A minibinder against rotifer thymidylate synthase

A leucine on one of the target's loops lay beneath the binder's first helix, ringed by a tyrosine and aliphatic side chains. From there the binder ran a strand along the target's sheet and set two more helices against a largely nonpolar surface. The target was thymidylate synthase from Bdelloidea, and the binder had 63 residues.

Target sequence: MLPKLNQYSYFSLIGFQWRHCGAKYIDCKTDYTGQGIDQLAELIRLIKTDPNSRRLILCAWNVGQLSEMALPPCHVLCQFNVSPSNELSCLMFQRSCDLGLGVPFNIASYSLLTYMLAHVCNLVPGDFIYSMGDAHVYLNHIEPLLEQIEREPRPFPTLTIVNKRTSIDDFTIDDFKLENYLPYGPIKMQMAV

Starting binder: MAREPTYRELVRELVEMLREGDGEEASAQATLRMPVEEAPFMADASLEEILEGAQALWTGRPR

Structure prediction before any mutation:
């Protein structure tokens, strides 16, 4: 299936719930400013003002609107934690996890988001904890997955944020310096369902 | 107490389950843990693609 386009469209459904939870979705052209609950803005405010809170949560699983959704979110909720040494960690619960088509990109996206949130909140990055309710492999992904996991591991690159940013919405690619990154490249996997 | 598996270990486990069975998929519950500074590079994608994915989580618009 269309992995890049579906991933981005899929992520946009999550973003609507994070920024406009409870608003009525109409289309992608509608201006939702001021509508719904901006969970991401409140999360950032709470991390800065009450880092010990046990309510540092983003929730996309809007129970009241699930029957109206063509595709309910797989990324159900995140809870953040600030350790005594100012490390920001993210626990993300995902109900349905395609290990071939989705999981590596989901790991990358949520980890980079956590890294960026740490920067905005003047914290250091901690751990990404990925809780998978149903992690699965499809029959037609066996050979591409074996090829992927048999690639020689390379040393991790160094990522640095080189410009100070105070808003999560302001980042561009030029804010990052990446050293010694040698990715192999994508392996094509077809959608099984 | 057993440690969390790595991504590679989880893939191997499920592939083995699938090869031993007669179904079209294999599944399990699992938890992975990894440092945030290392995890963005699990996808073997360009930094631009990873950043676009992360930003799509809250903007609702792919780049």
């Amino acid at each position: 299936m269309l992995p890049k386009l579906n991933q981005y469209s899929y992520f946009s459904l999550i973003g609507f719930q994070w920024r406009h939870c409870g608003a009525k979705y109409i289309d992608c052209k509608t201006d939702y400013t001021g509508q719904g609950i901006d969970q991401l803005a409140e999360l950032i405010r709470l991390i800065k003002t009450d880092p010990n809170s046990r309510r540092l949560i983003l929730c996309a699983w809007n129970v009241g609107q699930l029957s109206e959704m063509a595709l309910p979110p797989c990324h159900v909720l995140c809870q953040f934690n600030v350790s005594p040494s100012n490390e920001l960690s993210c626990l993300m619960f995902q109900r349905s996890c395609d290990l071939g088509l989705g999981v590596p990109f989901n790991i990358a996206s949520y980890s980079l988001l956590t890294y960026m949130l740490a920067h905005v909140c003047n914290l250091v990055p901690g751990d990404f904890i990925y809780s998978m309710g149903d992690a699965h492999v499809y029959l037609n992904h066996i050979e591409p997955l074996l090829e992927q996991i048999e690639r020689e591991p390379r040393p991790f690159p160094t990522l640095t944020i080189v410009n100070k940013r105070t808003s999560i919405d302001d980042f561009t690619i030029d804010d990052f310096k990446l050293e010694n990154y040698l990715p192999y490249g994508p392996i094509k996997m077809q959608m099984a369902v | 107490m057993a440690r969390e598996p790595t991504y590679r270990e989880l893939v191997r486990e499920l592939v083995e389950m699938l090869r031993e069975g007669d179904g079209e998929e294999a599944s399990a519950q699992a938890t992975l843990r990894m440092p945030v500074e290392e995890a963005p590079f699990m996808a073997d994608a360009s930094l631009e693609e990873i950043l676009e994915g992360a930003q799509a989580l809250w903007t609702g618009r792919p780049r």

Every structure and binding change here was predicted by computation, and none was observed in an experiment. Each round altered the running best, which at first was the starting binder.

Round 1. The likely effect of A26E was that binding got neither stronger nor weaker. Binder position 26, in the first strand, made a backbone hydrogen bond to the target's Val137, and glutamate kept it. A bond between backbones can survive a new side chain, which probably explained the tolerance. The change was not kept.

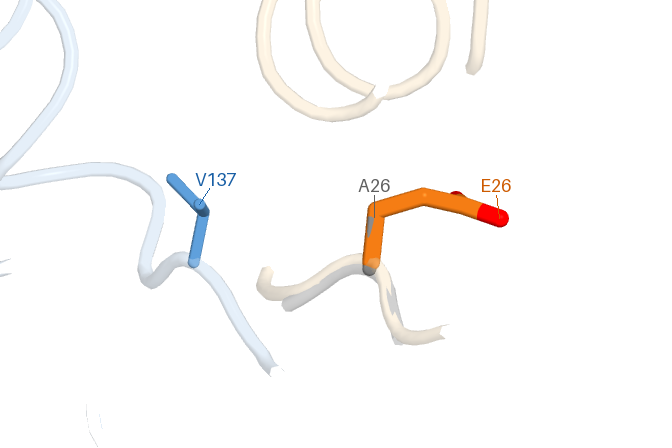
A26E beside the target's Val137, with the old side chain gray, the new one orange and target residues blue. Each close-up shows one of several predicted models, with close polar atoms joined by dashes; the text counts only contacts that most of the models share.

Round 2. The variant with L32P, A39K and A43S was predicted to engage the target far less strongly than the running best did. In the binder's second strand, Pro32 still met the target's Tyr130 and Met132, but proline lacks an amide hydrogen and generally suits strands poorly. Lys39 brought a charge into the second helix, where alanine had sat near the target's Ile107, Ala108 and Ser111. In the following loop, Ser43 kept the target's Pro104 but lost Phe105. Any of these could have hurt, and all were dropped.

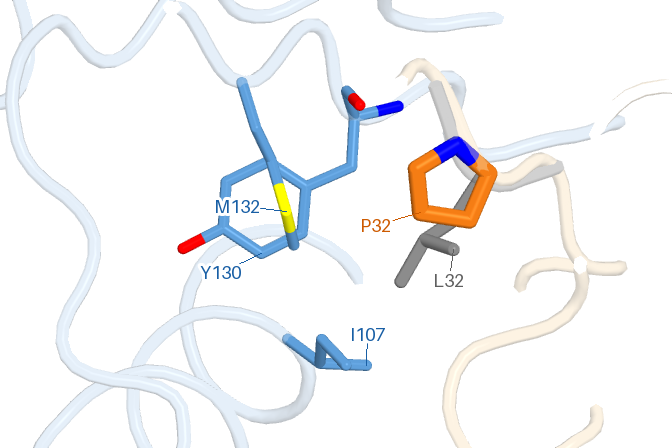
L32P with the target's Ile107, Tyr130 and Met132.

Round 3. Where L10A, L18F and A26M were made, the modelled affinity fell steeply. In the binder's first helix, Ala10 no longer reached the target's Leu99 and Met132. Leu18 had nestled against the target's Val137, Tyr138, Leu139 and Ile142, whereas the bulkier phenylalanine met only His136 and Val137. Binder Met26 lost the backbone bond to Val137, and binder Tyr7 came away from Leu99. The helix seemed to have been unseated, though no single change could be blamed, and the variant was discarded.

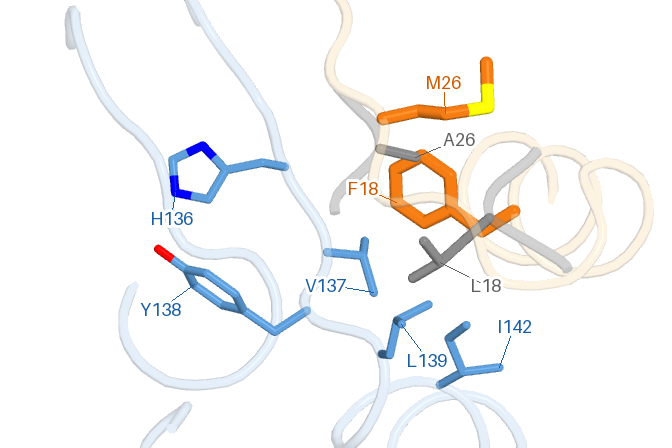
L18F and A26M with the target's His136, Val137, Tyr138, Leu139 and Ile142.

Round 4. With R19I, A39L and E48Q, the predicted association deteriorated. Binder Ile19 touched the target's Ile142 as arginine had, and position 48 stayed at the fringe of the target's Ile173. Binder Leu39 gained the target's Ala108 and Leu159, but its neighbors paid: Pro40 lost Ser111 and Phe41 lost Leu159. Crowding at position 39 was a plausible but unproven cause. The running best stood.

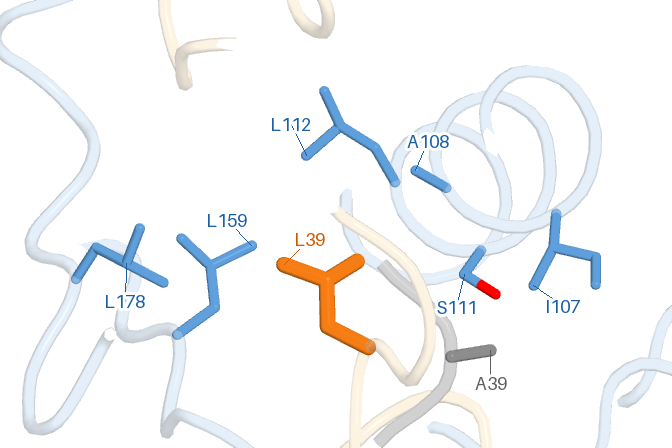
A39L among the target's Ile107, Ala108, Ser111, Leu112, Leu159 and Leu178.

Round 5. The computed effect of E24D on binding was neutral. This residue, in the loop before the binder's first strand, bonded to the target's Leu139 backbone to backbone. The shorter aspartate preserved both that bond and the charge, so little difference was to be expected. Glutamate stayed.

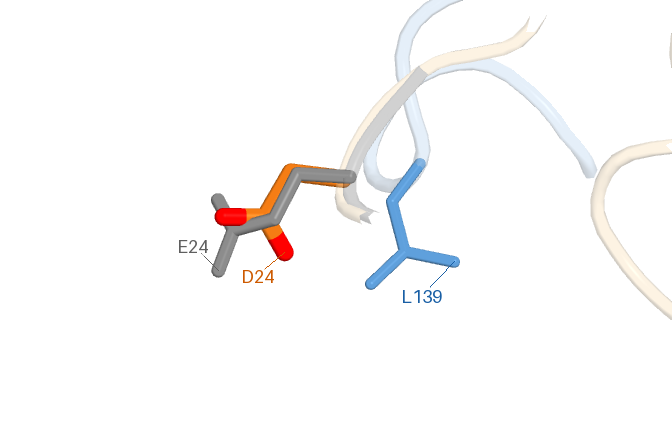
E24D next to the target's Leu139.

Round 6. The likely effect of W58A was that binding got stronger. Trp58, in the binder's third helix, had lain against the target's Arg19, Leu40, Leu113, Met116 and Ile168 and hydrogen-bonded to Asp169. Alanine gave all that up and made just a backbone hydrogen bond to Arg19. The contacts alone did not explain the gain, although the large ring may have fitted only under strain. This variant became the running best.

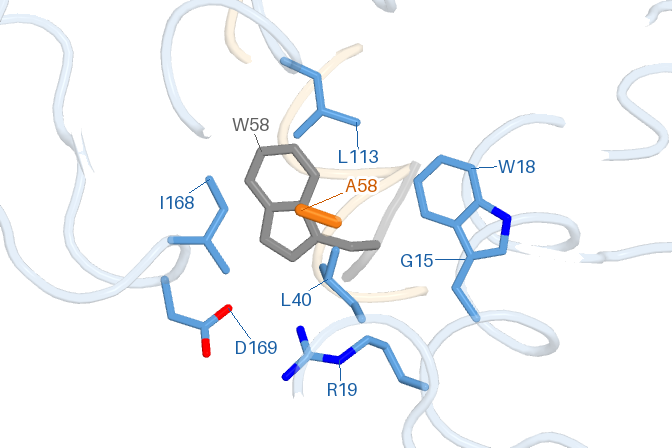
W58A with the target's Trp18, Arg19, Leu40, Leu113, Ile168 and Asp169.

Round 7. The E52R variant was predicted to engage the target about as strongly as the running best did. Glutamate and arginine both leaned on the target's Tyr8 from the binder's third helix. Since reversing the charge made little difference, the contact probably did not depend on it. The change was set aside.

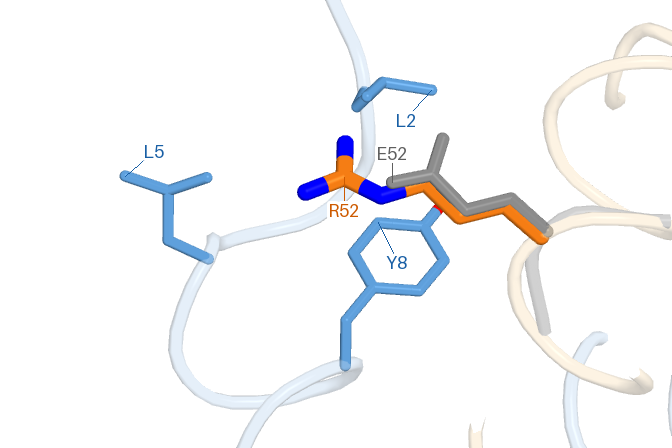
E52R near the target's Leu2, Leu5 and Tyr8.

Round 8. Where A54K was made, the computed affinity dropped sharply. Ala54, also in the binder's third helix, had been tucked against the target's Leu112 and Leu113. Lysine left both and met Tyr8 instead, while binder Pro40 also lost Leu112. A long, charged side chain apparently could not be housed in that tight, greasy spot. Alanine was retained.

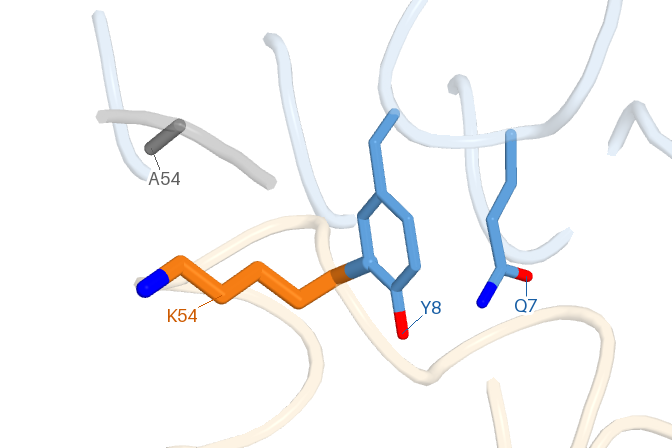
A54K with the target's Gln7 and Tyr8, the old binder laid onto the new pose.

Round 9. With S27P, F41M and A58L, the modelled association seemed to deteriorate. Pro27, in the binder's first strand, lost serine's contact with the target's His136, and the nearby backbone bond from binder Glu24 to Leu139 disappeared. Binder Met41 held the target's Pro157, Leu178 and Tyr181 but not Leu159. Binder Leu58 refilled much of the old tryptophan site, reaching Leu40, Leu113, Met116 and Ile168. Those added contacts did not rescue the trio, though leucine's own effect could not be separated. None was carried forward.

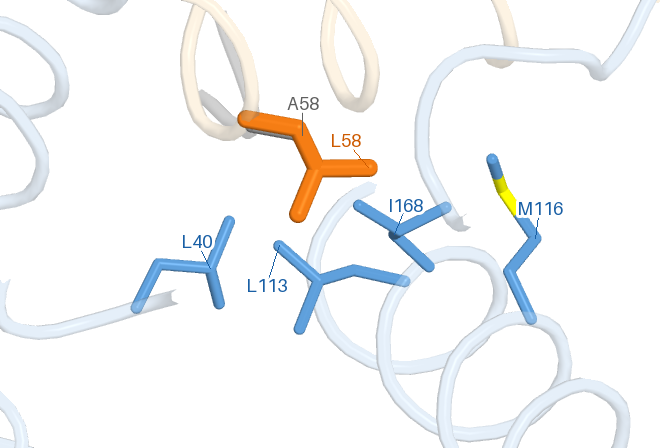
A58L against the target's Leu40, Leu113, Met116 and Ile168.

Round 10. The predicted effect of R8D, E25Q and E52D was neutral. In the binder's first helix, Asp8 lost arginine's hydrogen bonds to the backbone of the target's Ile149 and Arg151, but still touched Ile149. Binder Gln25 stayed on the target's Tyr138, and binder Asp52 on its Tyr8. The arginine's bonds thus appeared dispensable, at least in this combination. The running best was unchanged.

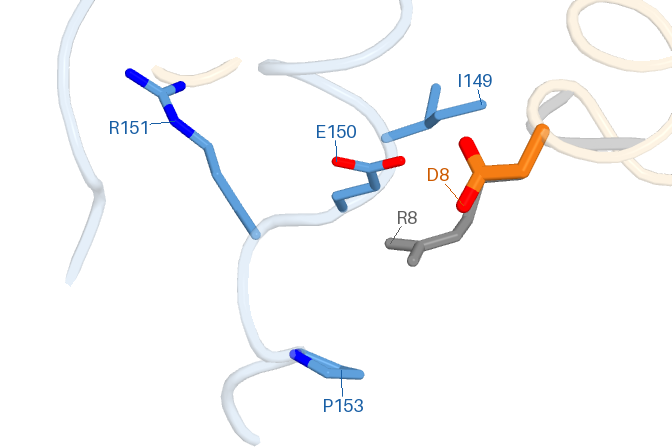
R8D with the target's Ile149, Glu150, Arg151 and Pro153.

Round 11. The likely effect of Y7I, E49V and G53E was that binding got weaker. Binder Tyr7 had covered the target's Leu99, Val103 and Pro104 while hydrogen-bonding to the Leu99 backbone and to Gln148. Isoleucine, shorter and without a hydroxyl, only grazed that patch. In the binder's third helix, Val49 lost a backbone bond to the target's Tyr8, and Glu53 pressed a charge against Phe11 and Ser109. The tyrosine was a natural suspect, but it was never changed alone. All three were dropped.

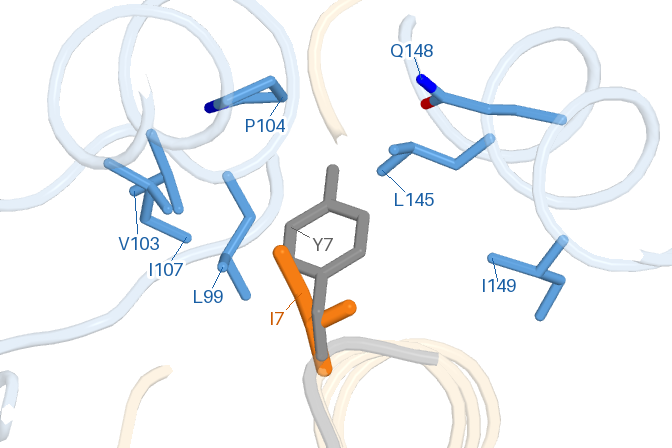
Y7I with the target's Leu99, Val103, Pro104, Ile107 and Gln148.

Round 12. The T31N variant engaged the target, by prediction, about as strongly as the running best did. Threonine in the binder's second strand had only skimmed the target, whereas asparagine hydrogen-bonded to its Ser131. Such a bond may merely replace one to water, which could explain the lack of gain. Threonine stayed.

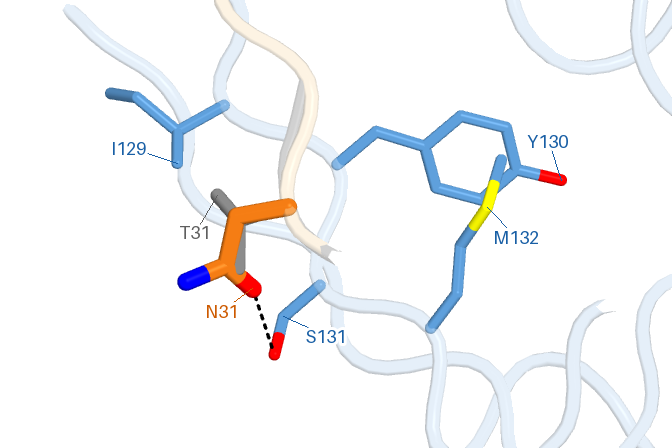
T31N beside the target's Ile129, Tyr130, Ser131 and Met132.

Round 13. Where A30L was made, the modelled affinity was preserved. Leucine, in the same binder strand, kept the backbone bond to the target's Met132 and added side-chain contact with it. Meanwhile binder Val11 lost the target's Leu99 and binder Leu14 lost Ala135, so gains and losses may have cancelled. The change was not adopted.

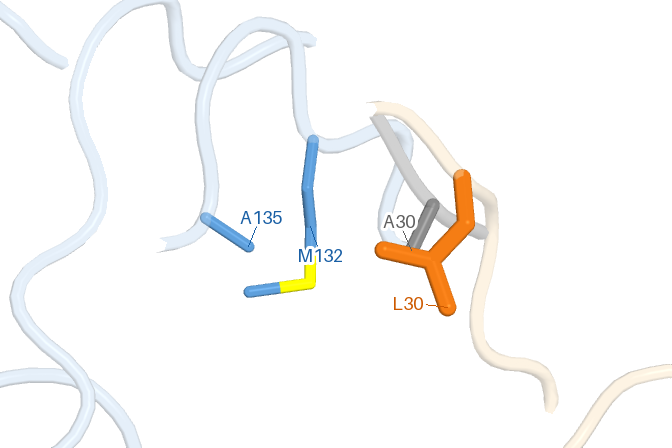
A30L with the target's Met132 and Ala135.

Round 14. With A39G, P40I and D44N, the predicted association improved. In the binder's second helix, Ile40 kept proline's contacts with the target's Ser111 and Leu112 and extended to Tyr115 and Leu159. Gly39, like alanine, made only glancing contact. In the next loop, binder Asn44 gave up a salt bridge to the target's Arg151 and a bond to the Tyr184 backbone. Fuller nonpolar packing at position 40 was an attractive explanation, but no variant isolated it. All three changes entered the running best.

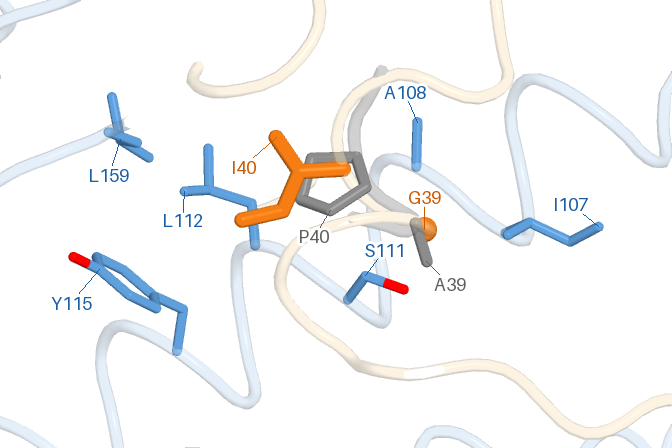
P40I and A39G with the target's Ile107, Ala108, Ser111, Leu112, Tyr115 and Leu159.

Round 15. The computed effect of M42Y was neutral. From the loop after the binder's second helix, tyrosine rested on the target's Ile107 just as methionine had. The ring found no further partner, which probably explained why it added nothing. Methionine stayed.

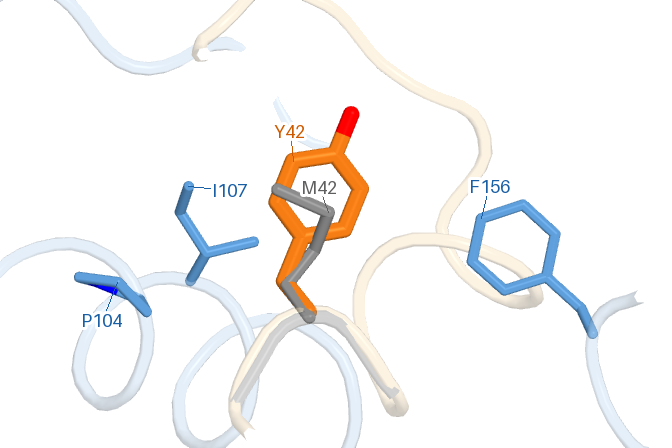
M42Y near the target's Pro104, Ile107 and Phe156.

The best design overall came from round 14. It carried A39G, P40I, D44N and W58A, and was predicted to bind far better than the starting binder, with a confidently modelled interface.

Final binder: MAREPTYRELVRELVEMLREGDGEEASAQATLRMPVEEGIFMANASLEEILEGAQALATGRPR

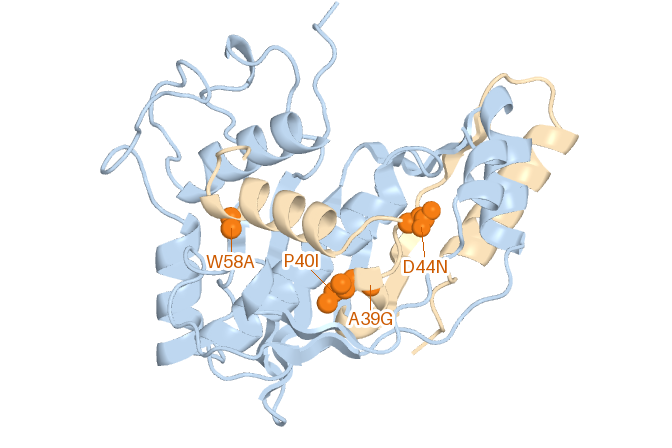
The whole final complex, with the target pale blue, the binder pale orange and the side chains that differ from the start as orange spheres.

What, then, did this target want? The predictions favored a first helix with tyrosine at binder position 7 and leucines at 10 and 18, covering the target's surface from Leu99 to Ile142, although the evidence came from grouped changes. They favored intact backbone pairing by binder residues 24 to 36 along the target's Gly126 to Leu139. Side chains at 24, 26, 30 and 31 had some latitude, but both variants with a strand proline fared worse.

Across the target's Leu112, Tyr115 and Leu159, the favored design placed nonpolar Ile40 and Phe41 beside a tiny residue at binder position 39. Binder Val36, Leu47, Leu51 and Leu57 also made broad nonpolar contact, but were never varied. The clearest single-change preferences were alanine over lysine at binder position 54 and alanine over tryptophan at 58, while charge at 52 seemed to matter little. Overall, the predictions favored snug nonpolar fit, and argued against forcing bulk or charge into tight sites simply to make more contact.